Designing a minibinder for a thioredoxin-like protein

A tryptophan sits on a loop of the target, between a proline and a histidine, offering a broad ring for a binder to lean on. The target is a thioredoxin-like protein from Alphaproteobacteria, and the binder is a helical miniprotein of 91 residues.

Target sequence: MATFIGDALTWGHGPTTLDVFLEPTCGHCGRAFAKLPALLEAAGEDRLTVRIFLQSQPWHLFSPVICRAILAAAATDGGKGAAWDIFEKVFAHRDDFIATEHCKGANMQVSQAEILSRIKALTGVDVTEPLELKAVTNEMKRHAKIARQNGVHGSPTFIVNGLINDGMGSRDEIGKWLVDLGLA

Starting binder: GSELFEDLTEENIDELVDEYHDFIKKKFANGTEGLSHFDYIVYFIPEEEVLEMVDSDFVKEMKEEEGWSEEKIEIYKKFYKKLFKKFYEEL

Every structure here, and every gain, loss or tie, is a computed estimate rather than a measurement. Each candidate mutates the binder and is compared with the best design so far.

Q: What happens with Asn30 to Asp, His37 to Tyr and Tyr40 to Phe?

A: Computed binding holds about level, and the starting design stays. In helix 2, Tyr37 keeps histidine's hydrogen bond to the backbone of target Pro58 but lets go of target Leu61 and Pro64. Phe40 still lies against target Ser56 and Met140 and adds Pro64, suggesting that its hydroxyl is dispensable. Loop position 30 makes no lasting contact either way.

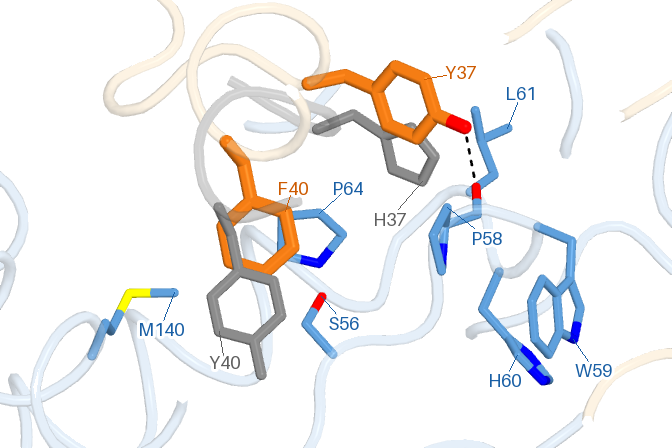
His37 to Tyr and Tyr40 to Phe near target Pro58, Leu61, Pro64 and Met140, with old side chains gray, new ones orange and target residues blue. Only one of the repeated predictions is pictured each time, with dashes for its possible hydrogen bonds; a bond that most other predictions lack is treated as absent in the text.

Q: How about Leu35 to Asp with Tyr43 to Arg?

A: The model sees little difference, so neither is kept. Loop residue Leu35 rests on target Met140, whereas Asp35 only grazes target Gln112 as the binder shifts. Position 43 stays off the target. Leucine's hydrophobic contact appears replaceable.

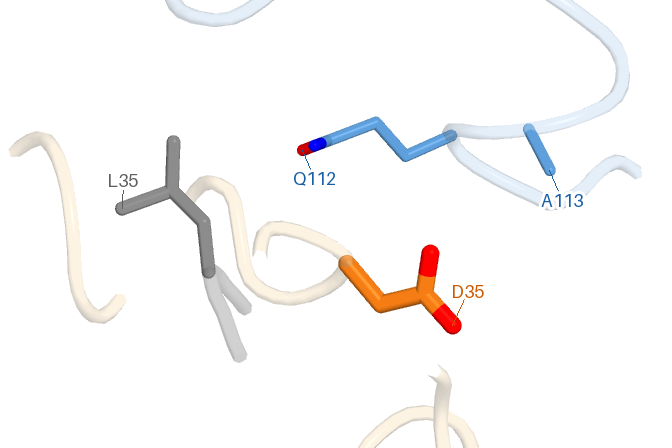
Leu35 to Asp near target Gln112 and Ala113, with the old binder overlaid on the new pose.

Q: What follows from Val54 to Leu, Tyr76 to Met and Phe79 to Glu?

A: Computed binding goes down sharply. Leu54 reaches target Trp59 more fully, but in helix 4, position 76 moves from target Cys103 to His102, and position 79 loses its slight touch on Cys103. The binder shifts, and helix 1 loses contacts too. Removing both rings may undermine the packing around Cys103.

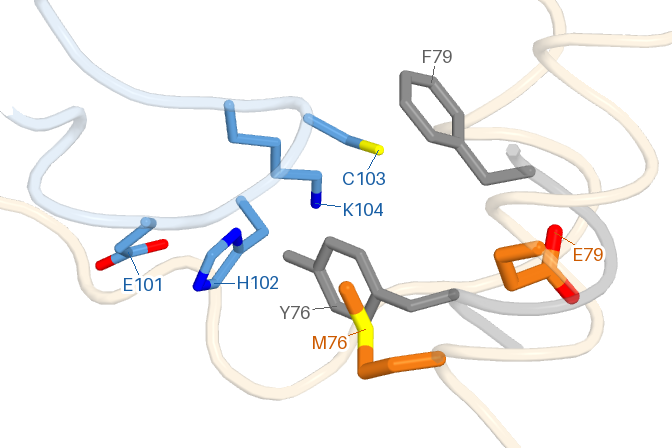
Tyr76 to Met and Phe79 to Glu beside target His102 and Cys103.

Q: And Phe44 to Thr, Val50 to Met and Met62 to Lys?

A: This candidate underperforms in silico. Thr44 gains a backbone hydrogen bond to target Arg148 but loses phenylalanine's contact with target Lys141. Met50 stays on target Pro58, while Lys62 scarcely reaches target His102, which methionine covers. The new bond may not repay the lost nonpolar packing.

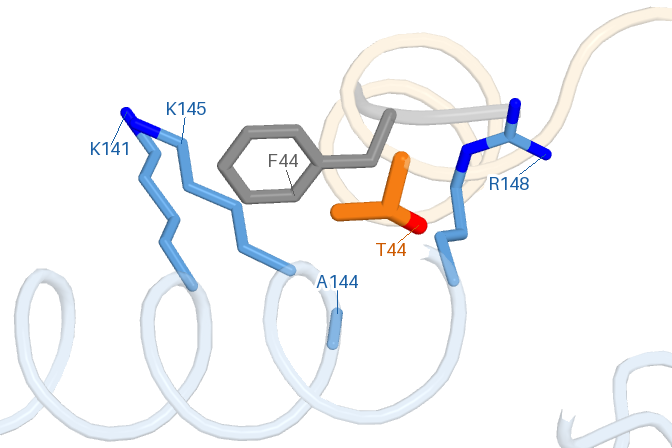
Phe44 to Thr beside target Lys141, Ala144 and Arg148.

Q: What do Asp7 to Trp and Phe58 to His do?

A: The candidate is far less likely to bind, by the model, which cannot place it reliably. The mutations remove a loop salt bridge to target Lys104 and put a more polar ring where helix 3 meets target Trp59. Either could be responsible.

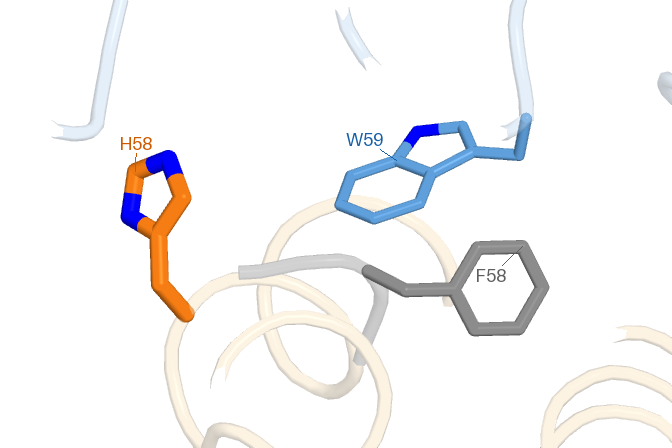
Phe58 to His beside target Trp59, with the variant overlaid on the earlier pose.

Q: How does the binder fare with Phe23 to Val, Ala29 to Leu and Glu61 to Asn?

A: It is expected to be a weaker binder. Phe23, in helix 1, covers target Leu61 and Met108, but the smaller valine just brushes Met108. Binder Glu61 hydrogen-bonds to target Trp59 and His60, and the shorter, neutral asparagine makes neither bond. Position 29 remains off the target. Lost reach plausibly explains the drop.

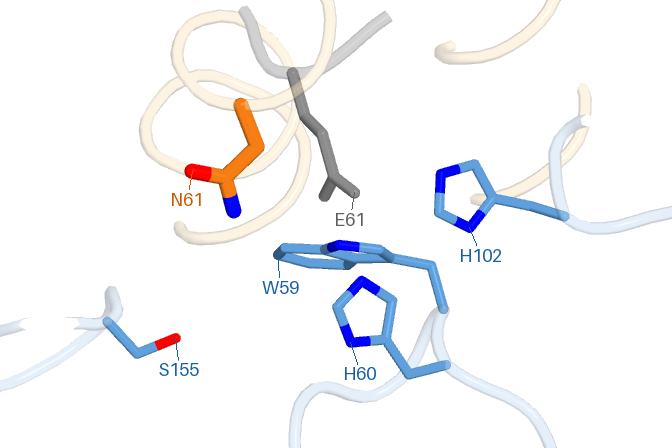
Glu61 to Asn near target Trp59, His60 and Ser155.

Q: What comes of Ser2 to Pro with His37 to Tyr?

A: The pair outperforms in silico and becomes the best design so far. Pro2 gives up serine's faint contact with target Lys104 and Gly105. Tyr37 bonds to the backbone of target Pro58 and this time also lies against target Leu61 and Pro64, a nonpolar patch suited to its ring. Binder Glu52 and Asp57 gain contacts with target His153 and Gly154, respectively. Since Tyr37 also appears in an earlier tie, it cannot take sole credit.

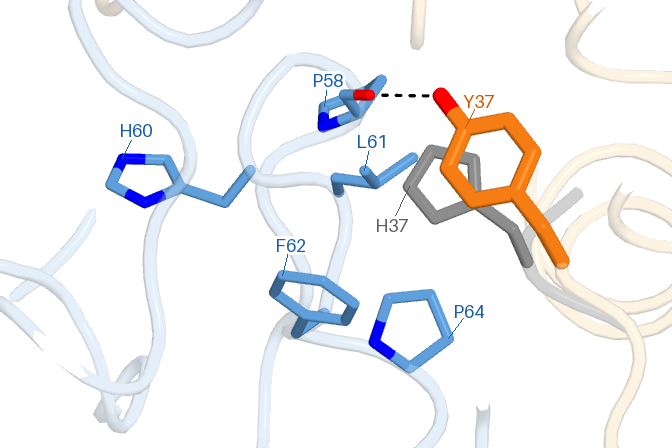
His37 to Tyr among target Pro58, Leu61 and Pro64.

Q: On this new base, what about Asp57 to Leu and Glu64 to Tyr?

A: Computed binding falls steeply. Leu57 still touches target Trp59 and adds His153, but cannot make aspartate's hydrogen bond to the backbone of target Gly154. Tyr64 loses glutamate's bond to target His28. This face of helix 3 seems to need hydrogen-bond acceptors more than bulk.

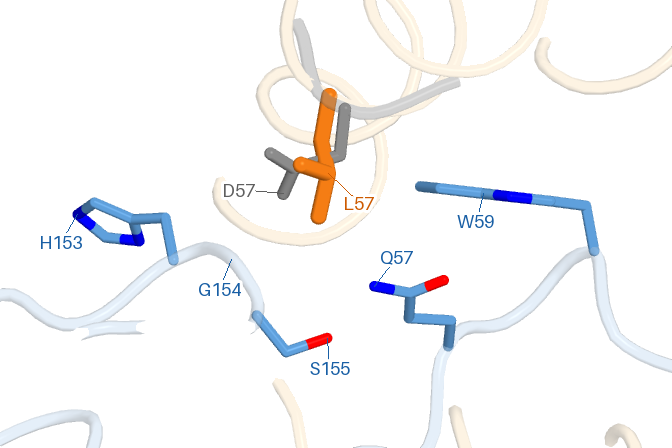
Asp57 to Leu near target Trp59, His153 and Gly154.

Q: What is the effect of Tyr40 to Arg and Ile41 to Lys?

A: A much weaker binder is expected. Arg40 bonds to the backbone of target Gln57 and Pro58 but abandons target Met140, and Lys41 loses isoleucine's contact with Pro58. The binder moves, and its Tyr37 leaves target Leu61 and Pro64. Positive charges probably suit this largely nonpolar patch poorly.

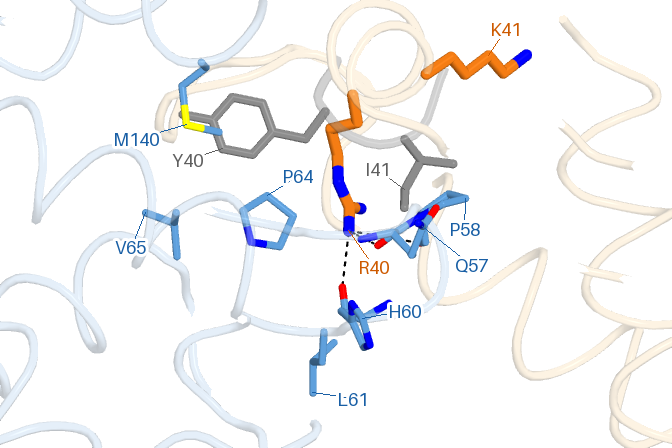
Tyr40 to Arg and Ile41 to Lys near target Gln57, Pro58, Pro64 and Met140.

Q: What if the mutations are Tyr40 to Met and Met53 to Leu?

A: Computed binding goes down. Met40 keeps tyrosine's partners, target Pro64 and Met140, though a flexible chain may fit them less well than a ring. In helix 3, Leu53 retains target Trp59 and His153 but loses Gln57 and Pro58. The contacts do not settle which mutation matters.

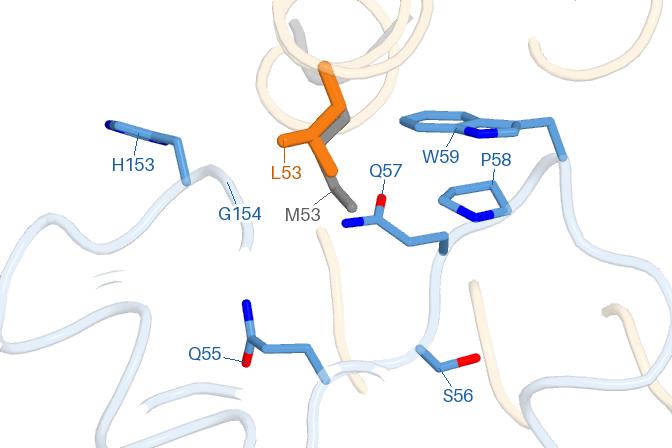
Met53 to Leu near target Gln57, Pro58, Trp59 and His153.

Q: Where do Phe44 to Glu and Tyr80 to Ile lead?

A: This candidate underperforms badly in silico. Phe44 lies across target Thr137, Met140 and Lys141, while Glu44 holds none of them. Ile80 still meets target Trp59 but lacks the hydroxyl to bond with the backbone of target His102. The binder shifts, perhaps because both rings help to seat it.

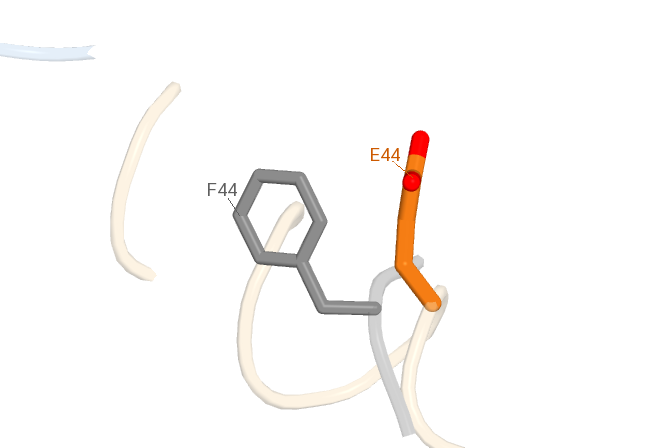
Phe44 to Glu, with the old binder overlaid on the new pose and no target residue close enough to draw.

Q: What changes with Glu6 to Asp, Leu35 to Phe and Glu52 to Met?

A: Predicted binding hardly moves, and the mutations are set aside. Phe35 trades target Arg68 for a wider patch including Val65, Leu116 and Leu131. Position 6 still grazes target Lys104, and position 52 stays on target His153. Binder Tyr76 and Tyr80 lose contacts, which may offset the extra packing.

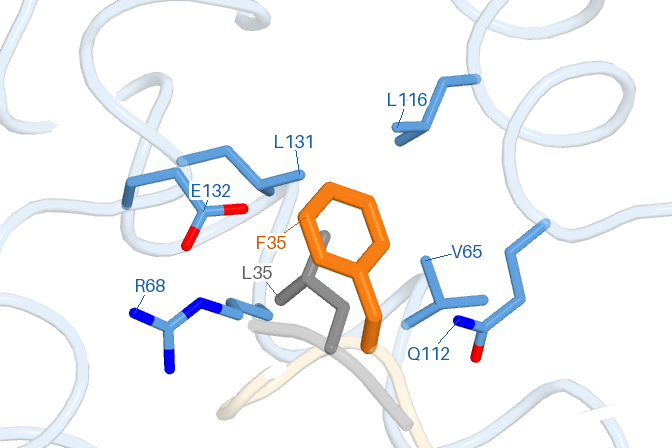
Leu35 to Phe among target Val65, Arg68, Leu116 and Leu131.

Q: How do Phe23 to Met and Tyr80 to Lys turn out?

A: By the model, binding becomes much less likely, and no dependable pose emerges. The binder loses one ring from target Met108 and another from target Trp59. Flexible chains may be poor substitutes, either at the interface or within the binder's own fold.

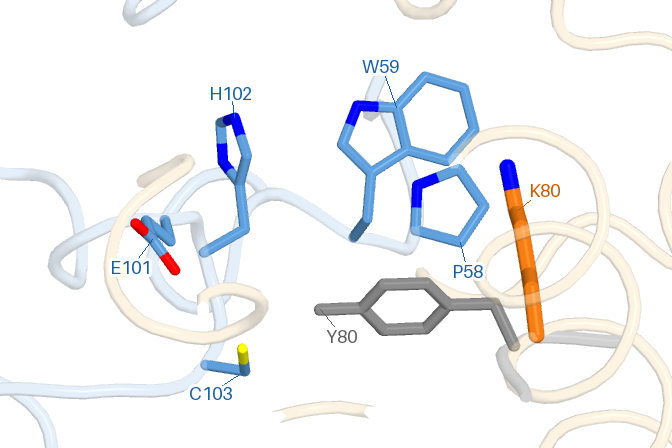
Tyr80 to Lys near target Trp59 and His102, with the variant overlaid on the earlier pose.

Q: And Phe23 to Met paired with Phe58 to Asn?

A: Computed binding drops heavily, again with an uncertain placement. Small, polar asparagine replaces a ring that rests on target Trp59, plausibly a costly exchange. Met23, at the contact with target Met108, is shared with the previous candidate, so the blame cannot be divided.

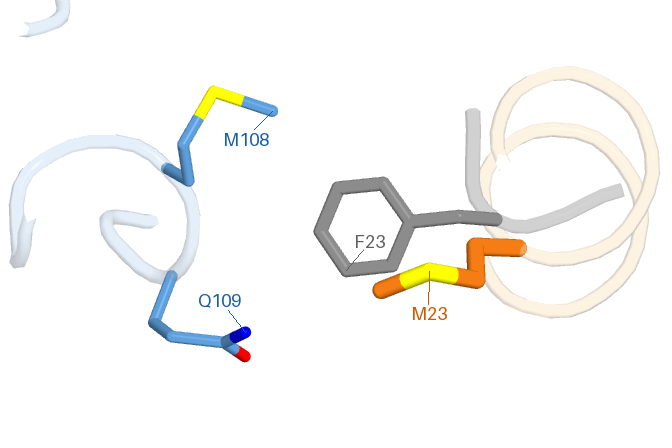
Phe23 to Met near target Met108 and Gln109, with the variant overlaid on the earlier pose.

Q: What results from Thr32 to Ile, Glu52 to Asp and Phe58 to Ile?

A: It is expected to be a far weaker binder. Loop residue Ile32 gains packing on target Leu131 and Glu132, while the shorter Asp52 nearly loses target His153. Ile58 still touches target Trp59. Together with the histidine and asparagine candidates, this suggests that position 58 favors phenylalanine's large nonpolar ring, though it is never mutated alone.

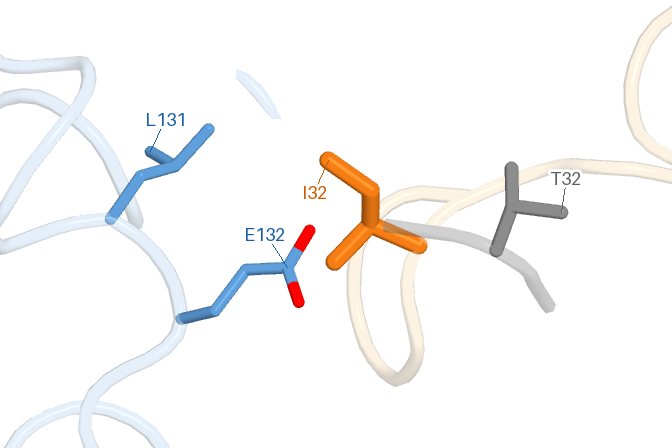
Thr32 to Ile beside target Leu131 and Glu132, with the old binder overlaid on the new pose.

Q: What happens with Glu3 to Asp, Glu52 to Ile and Met53 to Gln?

A: Computed binding goes up, and all three are kept. Asp3 bonds to the backbone of target Gly105, where glutamate has no steady partner. Ile52 offers target His153 a nonpolar surface, and binder Glu49 gains a hydrogen bond to that histidine. Gln53 keeps only target Trp59, so methionine's wider contacts appear unnecessary here. The new bonds may help, but no mutation is isolated.

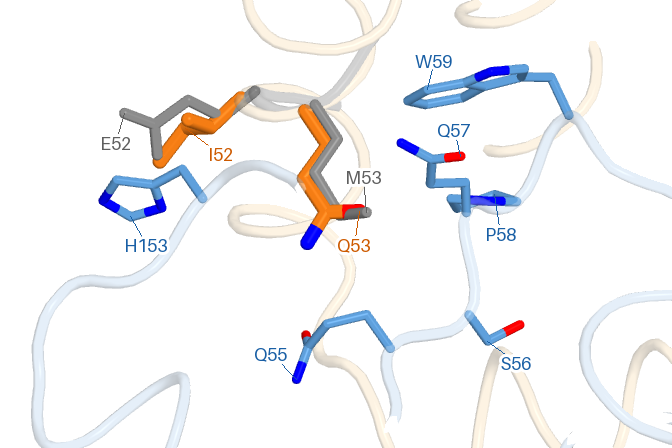
Met53 to Gln and Glu52 to Ile near target Trp59 and His153.

That candidate is the best overall, carrying Pro2, Asp3, Tyr37, Ile52 and Gln53. It is predicted to bind far better than the starting design, with a confidently modelled interface.

Final binder: GPDLFEDLTEENIDELVDEYHDFIKKKFANGTEGLSYFDYIVYFIPEEEVLIQVDSDFVKEMKEEEGWSEEKIEIYKKFYKKLFKKFYEEL

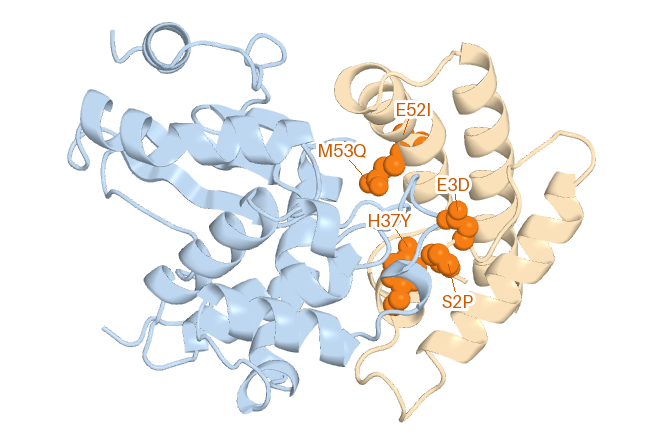
The final complex, with the target pale blue, the binder pale orange and side chains that differ from the start as orange spheres.

What does this target want? The predictions favor aromatic cover for its loop from Pro58 to Leu61, with binder Phe58 and Tyr80 on Trp59, and Tyr37 and nonpolar Ile41 beside Pro58. They also favor rings at binder positions 40 and 44 against target Met140, at 23 against target Met108 and at 76 against target Cys103.

Around that packing, they favor acidic hydrogen-bond partners: binder Asp57 near target Gly154 and Ser155, Glu61 at target Trp59 and His60, and Glu64 at target His28. Binder position 35 tolerates varied chemistry. Because mutations always come in groups, these preferences are inferences, but the model argues against replacing the rings with small, flexible or charged side chains, putting positive charges near target Pro58, or trading those acids for hydrophobic bulk.